# Substitutions in a nanobody against bleomycin resistance protein

The target, bacterial bleomycin resistance protein: MTETFTAVPILRIFDEATALAFYRDFLGFVIDWRHQTGDQGPVYLQISRNGMRLHLTGHHGDCTPGSTVFVAATGLAAYHADLTAKDYPFNRPGLEPAPWGGMVMEVTDPFANRLRFWEEETQK

The starting nanobody, numbered sequentially rather than by an antibody scheme: DVQLQESGGGLVQAGGSLRLSCAASGSISSLFLLGWWRQAPGKEREFVARINNEGDIDLADSVKGRFTISIDSAENTLALQMNRLKPEDTAVYYCFAENFARYWGQGTQVTVSS

Here is the predicted structure of the unmutated complex.
């Protein structure tokens, strides 16, 4: 019997509209689904892009804010160019060489969570 | 546990239409995301269409304008209306549903002859 585990990072958010402006409208994630118990309770969402799934939670007990998610990526320069071209009110990320090789683009959301995208160095 | 069963597949000539249905063992309204994926021989499973619990619909570019996804609450089914079918649409079509867990149907064959 082979065990199968799939991890989905949960990130703490404090305002749904602000979160969606960052994750959906800026980073290009799509909303997979949204759950809210009652009409005014905290929201819980699944978002995804290119096979990466994240959960965004308004529930204070699910996690602490300020988490970092490492994302192994391909096509990072094109993604960075797409983000740079947008009219976006948050700080624009840089695309920089990593000390361990490859390129890094780190984005920080409005709640101090970070996505650290890294693309392996092209073979020489 | 939710079980999904597809129906409506078959053989159709290019340019024709088919309507696929997916029945769920529990209330379909308790599922957050519903959709269709397909797999052609020798290829990986690919996204076709989805509808979420906010009413948002997403379609793969290859099927936009030809396929329509819908939920029939009275019949407790998910449907995929496929129009102007092409040989490239030939595949096994899988119903997909998600809440915190993911559920797949067993698939139904669609074959489009030229």
């Amino acid at each position: 019997m082979t065990e199968t585990f799939t991890a989905v990072p949960i990130l703490r958010i404090f305002d749904e509209a602000t979160a969606l402006a960052f994750y959906r409208d800026f980073l290009g994630f799509v909303i997979d689904w949204r759950h809210q118990t009652g009409d005014q309770g905290p929201v819980y969402l699944q978002i995804s892009r290119n096979g990466m799934r994240l959960h965004l939670t308004g529930h204070h007990g699910d996690c602490t804010p300020g988490s970092t998610v490492f994302v192994a990526a391909t096509g990072l320069a094109a993604y960075h160019a797409d983000l740079t071209a947008k009219d976006y009110p948050f700080n624009r990320p840089g695309l920089e060489p990593a000390p361990w090789g490859g390129m890094v683009m780190e984005v920080t959301d409005p709640f101090a969570n970070r996505l650290r995208f890294w693309e392996e160095e092209t073979q020489k | 546990d939710v079980q999904l069963q597809e129906s409506g597949g078959g053989l159709v000539q290019a340019g024709g239409s088919l309507r696929l249905s997916c029945a769920a063992s529990g209330s379909i309204s308790s599922l957050f995301l519903l959709g269709w994926w397909r797999q052609a021989p020798g290829k990986e499973r690919e996204f076709v269409a989805r509808i979420n619990n906010e009413g948002d619909i997403d379609l793969a570019d290859s099927v936009k304008g030809r396929f329509t996804i819908s939920i029939d609450s009275a019949e407790n089914t998910l449907a995929l209306q496929m129009n102007r079918l092409k040989p490239e649409d030939t595949a096994v079509y899988y119903c997909f549903a998600e809440n915190f867990a993911r559920y797949w149907g067993q698939g139904t064959q669609v074959t489009v002859s030229s």

All structures and binding outcomes here are computational predictions, and none comes from an assay.

## Variant 1: F32P, L33I, N53D

Binder F32 rests against target W33 and H35, L33 touches target D32, and N53 hydrogen-bonds to the backbone of target R34. What do F32P, L33I and N53D do?

Result: A large predicted loss, with no reliable binding pose. Proline may distort the CDR1 loop, though any of the three could be responsible.

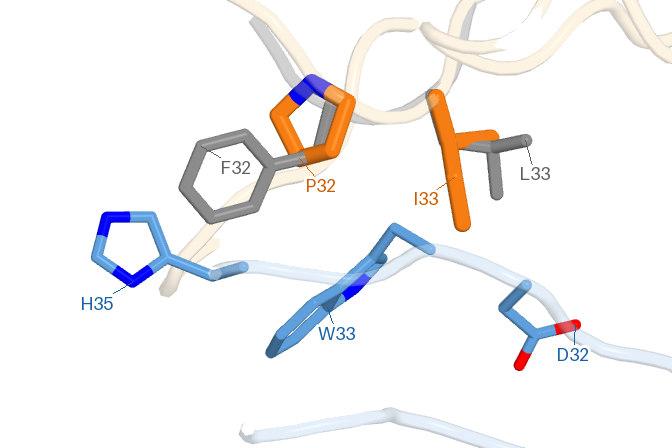
F32P and L33I overlaid on the earlier pose near target D32, W33 and H35, with old side chains gray, new ones orange and target residues blue. Dashes in these pictures mark polar contacts in a single prediction; a bond that most other predictions lack is treated as absent in the text.

## Variant 2: F32L, R50N, E98A

Binder R50 forms a salt bridge with target D32, and binder E98 forms another with target R53. How do R50N and E98A fare alongside F32L, which removes the ring beside target W33?

Result: They are predicted to destabilize the complex greatly, and no clear pose emerges. Losing both charge pairs is a plausible cause.

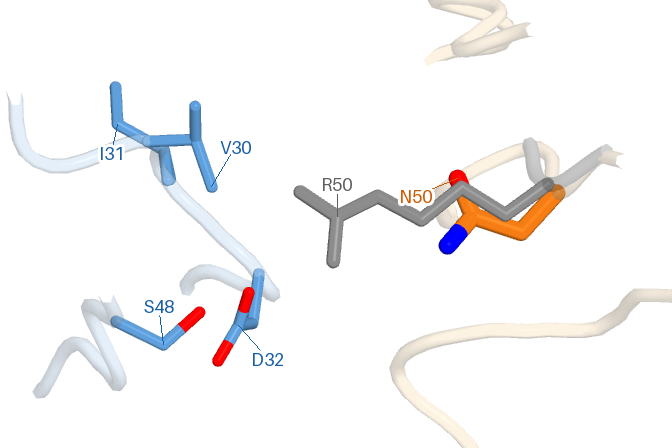
R50N on the earlier pose, with target V30, I31, D32 and S48.

## Variant 3: R50S, N99K

Binder R50 also hydrogen-bonds to the backbone of target I31, while binder N99 grazes target W33. What follows from R50S and N99K?

Result: The pair is expected to hurt badly, leaving the binder's placement uncertain. Serine lacks arginine's reach and charge, which probably matter here.

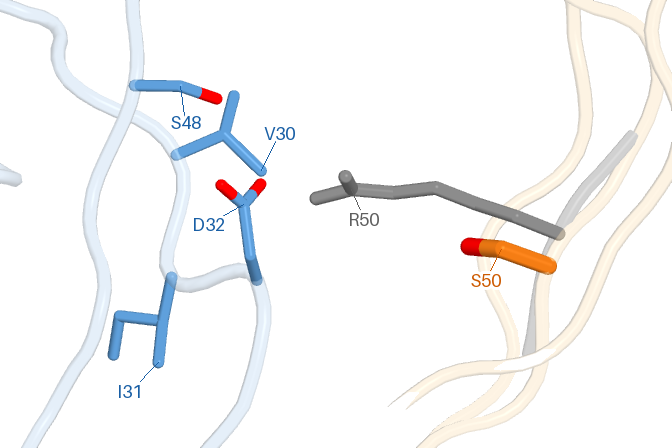
R50S with target V30, I31, D32 and S48.

## Variant 4: R50L, N52Y, N99Q

Binder R50 and N52 both hydrogen-bond to the backbone of target I31. What if R50L and N52Y come with N99Q, beside target W33?

Result: The predicted loss is large, with no dependable pose. Leucine's side chain cannot hydrogen-bond, and tyrosine may be too bulky to lie against the strand.

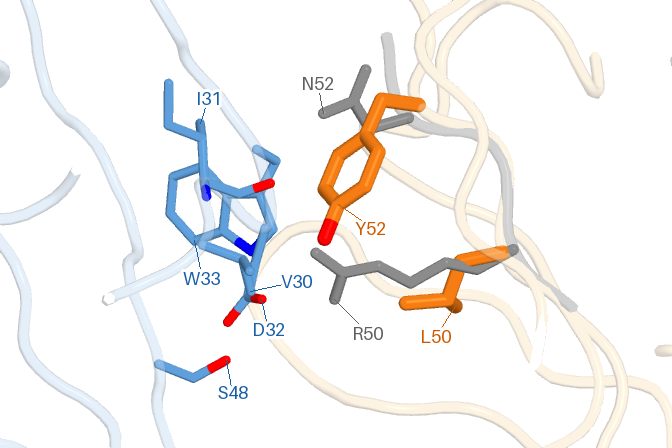
N52Y and R50L on the earlier pose, with target V30, I31, D32, W33 and S48.

## Variant 5: L33I, E98G, R102P

Binder L33 touches target D32, E98 contacts target W33, Q46 and R53, and R102 lies against the like-charged target R53. How do L33I, E98G and R102P compare?

Result: They are predicted to destabilize the complex severely, and the pose is unresolved. Any relief from repulsion may be outweighed by losing the glutamate and reshaping CDR3. The starting design remains the best design so far.

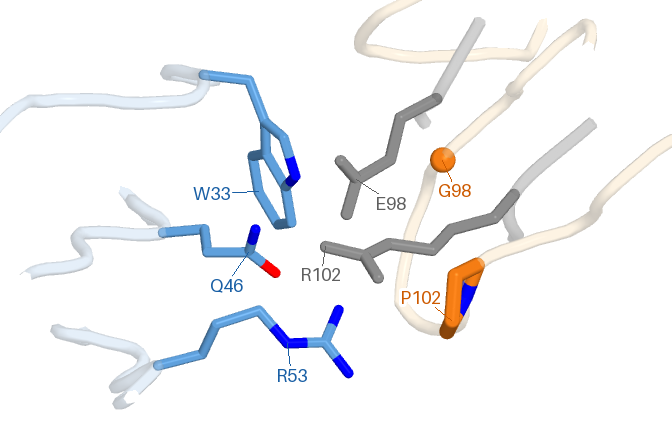
R102P and E98G with target W33, Q46 and R53.

## Variant 6: F32Y, N53T

Binder F32 meets target W33 and H35, and N53 bonds to the backbone of target R34. What comes of F32Y and N53T?

Result: A predicted gain, and both substitutions are carried forward. Binder T53 keeps the backbone bond and adds contact with target W33, perhaps through its methyl group. That may offset the costs: binder Y32 has no lasting contact, and E98 loses its salt bridge and sits near the acidic target D32.

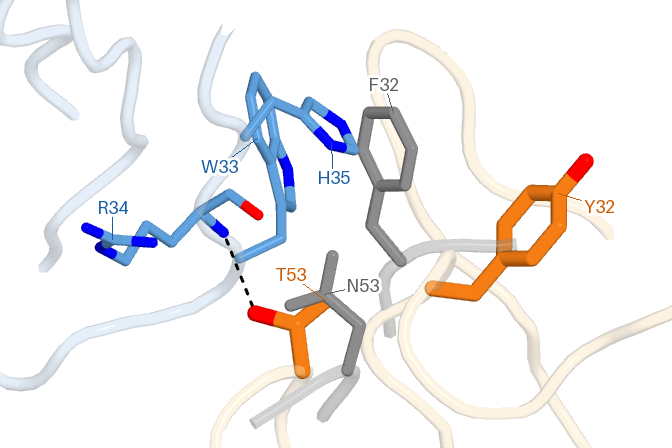
N53T and F32Y with target W33, R34 and H35.

## Variant 7: E54H, F100Q

Binder E54 leans on target R34, and F100 nestles among target W33, Y44 and H55. What is the effect of E54H and F100Q?

Result: They are expected to hurt greatly, and no convincing pose is found. Polar glutamine is probably a poor replacement for a ring in this aromatic patch.

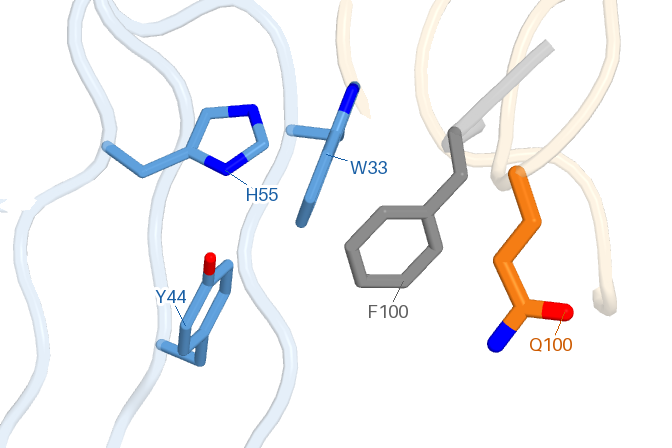
F100Q with target W33, Y44 and H55.

## Variant 8: L31Q, E54Q

Binder L31 only brushes target H35, while E54 lies against target R34. How does the design respond to L31Q and E54Q?

Result: A large predicted loss, without a settled pose. The negative charge beside target R34 may matter even without a salt bridge, or L31 may support its own loop.

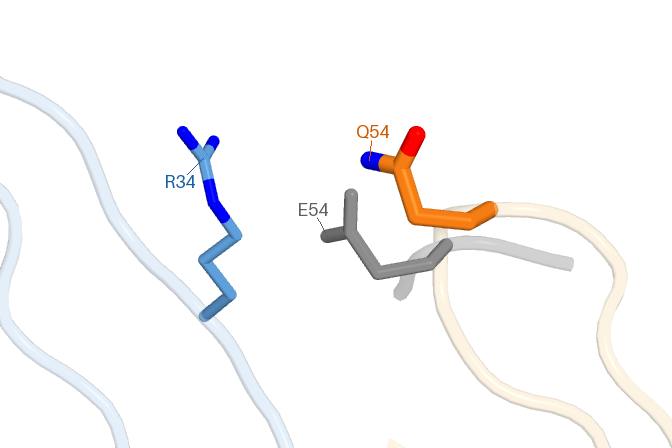
E54Q on the earlier pose, with target R34.

## Variant 9: L31F, L33P

Binder L31 skims target H35, and L33 now touches target D32 and W33. What happens with L31F and L33P?

Result: The pair is predicted to destabilize the complex sharply, with no trustworthy placement. Proline may both remove leucine's packing and disturb the binder's backbone.

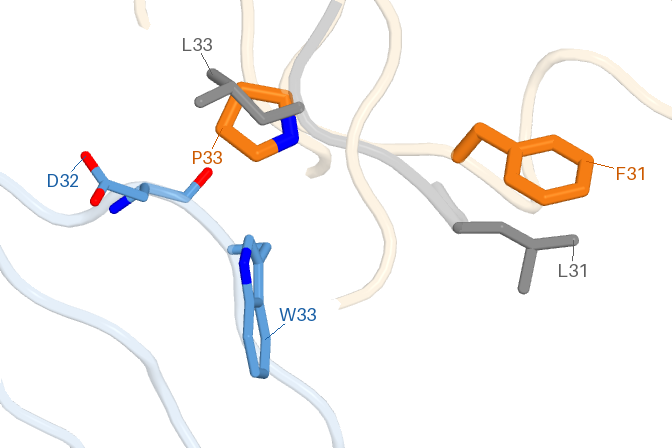
L33P and L31F on the earlier pose, with target D32 and W33.

## Variant 10: Y32G, E98D

Binder Y32 has no regular partner, while E98 touches target W33 and hydrogen-bonds to target Q46. What does shortening both, through Y32G and E98D, do?

Result: It is predicted to stabilize the complex, giving a new best design so far. Binder D98 hydrogen-bonds to both target W33 and Q46. Binder N52 gains contact with target D32 and F100 with target H35, although N99 loses a backbone hydrogen bond to target W33. Smaller side chains may let the loops fit more closely, but neither substitution is tested alone.

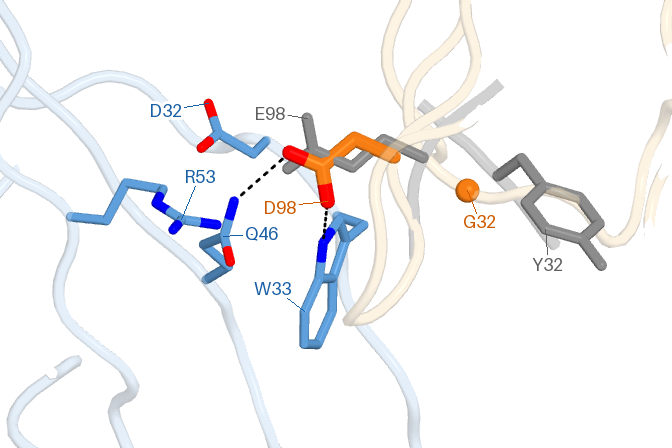
E98D and Y32G with target D32, W33, Q46 and R53.

## Variant 11: L33D, E54Q, F100L

Binder L33 contacts target D32, E54 contacts target R34, and F100 meets target W33, H35, Y44 and H55. Where do L33D, E54Q and F100L lead?

Result: To a large predicted loss and an undefined pose. The new aspartate probably repels target D32, and leucine may cover the aromatic patch less well.

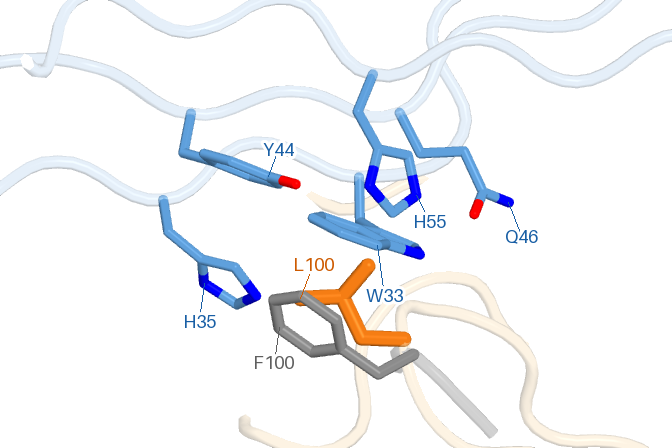
F100L on the earlier pose, with target W33, H35, Y44, Q46 and H55.

## Variant 12: L33E, N52P, N99D

Binder L33 and N52 both touch target D32, N52 bonds to the backbone of target I31, and N99 now hydrogen-bonds to target H35. What about L33E, N52P and N99D?

Result: They are expected to hurt severely, and the binder finds no clear seat. Added acids may repel target D32, and proline cannot donate a hydrogen bond.

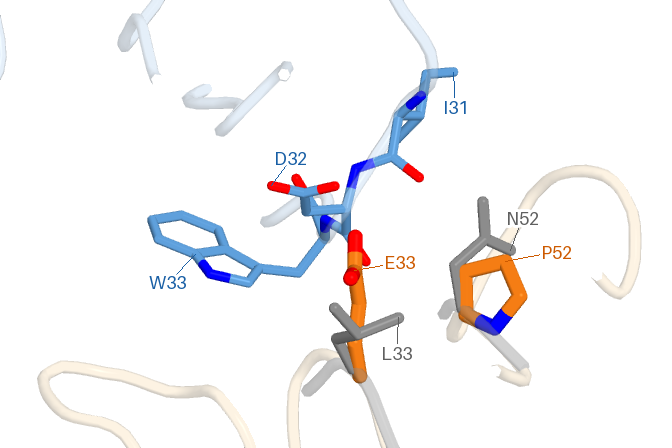
L33E and N52P on the earlier pose, with target I31, D32 and W33.

## Variant 13: T53N, E54Y, D98E

Binder T53 touches target W33, E54 touches target R34, and D98 bonds to target W33 and Q46. How does E54Y fare with the reversions T53N and D98E?

Result: A predicted loss. Binder Y54 hydrogen-bonds to target E16 and R34 and reaches target L20, I31 and L45. However, N53 lacks threonine's contact with target W33, and binder N99 and F100 both lose their interactions with target H35. These central contacts may be worth more than the new ones.

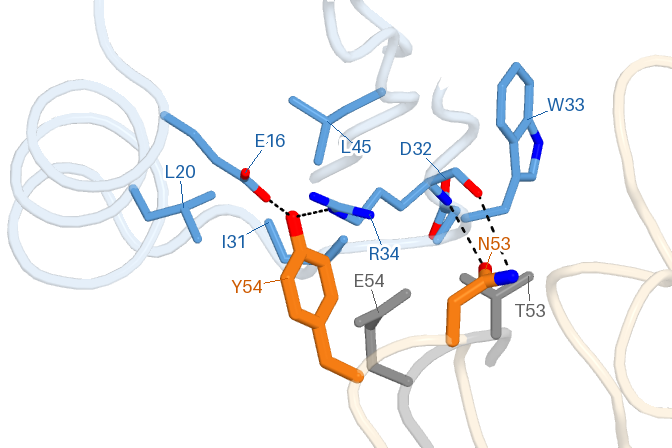
E54Y and T53N with target E16, L20, I31, D32, W33, R34 and L45.

## Variant 14: G32L, T53N, D98E

Binder G32 hardly reaches target W33, which binder T53 and D98 both contact. What if T53N and D98E come with G32L instead?

Result: The predicted loss is large. Binder L32 touches target W33 and E98 forms a salt bridge with target R53, but N99 loses its bond to target H35, and F100 leaves target H35 and Y44. Added bulk may push CDR3 off the aromatic patch.

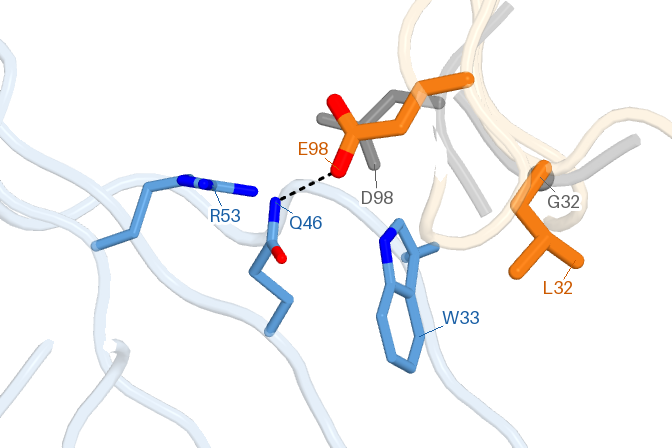
D98E and G32L with target W33, Q46 and R53.

## Variant 15: N99W, F100W, R102Q

Binder N99 bonds to target H35, F100 occupies the aromatic patch, and R102 no longer has a consistent contact. What do N99W, F100W and R102Q bring?

Result: They are expected to help, and all three are kept. Binder W99 lies against target W33 and H35, W100 against target W33, Y44 and H55, and D98 gains a salt bridge with target R53. Larger rings probably cover the patch better, while removing the binder's arginine may favor that charge pair. Their shares cannot be separated.

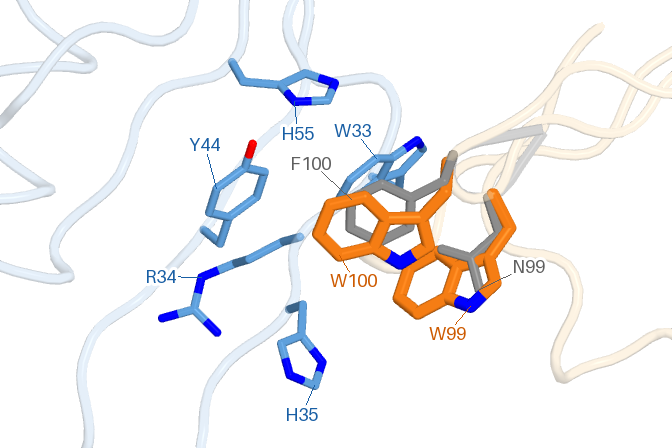
F100W and N99W with target W33, R34, H35, Y44 and H55.

## Variant 16: G32D, E54Q

Binder G32 grazes target W33, and E54 still rests on target R34. How do G32D and E54Q affect this design?

Result: They are predicted to destabilize the complex greatly, leaving no reliable pose. Aspartate may be costly to bury beside target W33. E54Q is also suspect, since every variant containing it fares poorly.

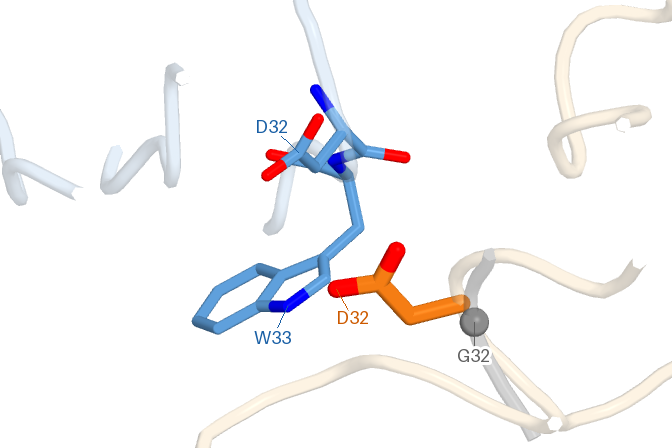
G32D on the earlier pose, with target D32 and W33.

## Variant 17: N52K, T53W, D98Y

Binder N52 and T53 bond to the backbone of target I31 and R34, respectively, and D98 engages target W33, Q46 and R53. What follows from N52K, T53W and D98Y?

Result: A large predicted loss, with the pose undetermined. Bulky replacements probably cannot preserve this close network of polar contacts.

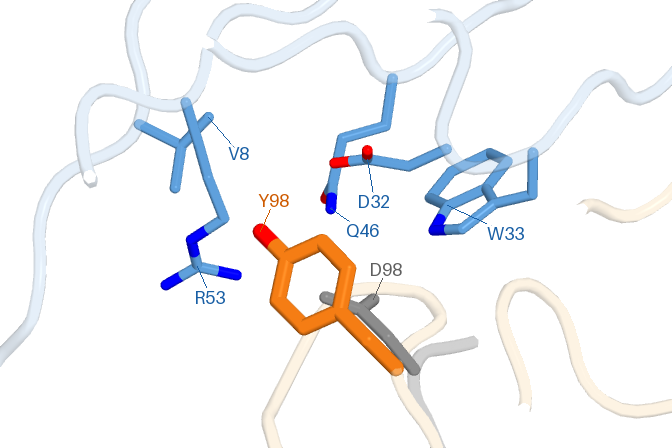
D98Y on the earlier pose, with target V8, D32, W33, Q46 and R53.

## What this target wants from a binder

The best design overall is variant 15, a large predicted gain over the start. It carries F32G, N53T, E98D, N99W, F100W and R102Q, and its interface is modelled with confidence.

Final sequence: DVQLQESGGGLVQAGGSLRLSCAASGSISSLGLLGWWRQAPGKEREFVARINTEGDIDLADSVKGRFTISIDSAENTLALQMNRLKPEDTAVYYCFADWWAQYWGQGTQVTVSS

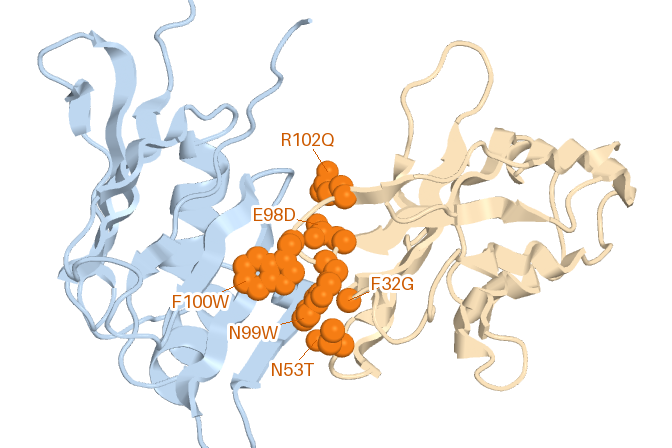
The whole final complex, with the target pale blue, the binder pale orange and side chains that differ from the start as orange spheres.

The predictions favor a CDR2 that hydrogen-bonds to the backbone of a target strand. Binder R50 and N52 hold target I31, and T53 holds target R34 while touching target W33. Target D32 pairs with binder R50 and contacts the nonpolar binder L33, while the acidic binder E54 rests on target R34.

In CDR3, they favor large aromatic side chains at 99 and 100, covering target W33, H35, Y44 and H55, and a short acid at 98 facing target W33, Q46 and R53. Glycine at binder position 32 and a neutral residue at 102 accompany predicted gains.

They disfavor replacing binder R50 or N52, putting acids at binder positions 32 or 33, neutralizing E54, removing the ring at 100, and placing proline in the contact loops. Because every variant combines substitutions, each preference for a single position remains an inference.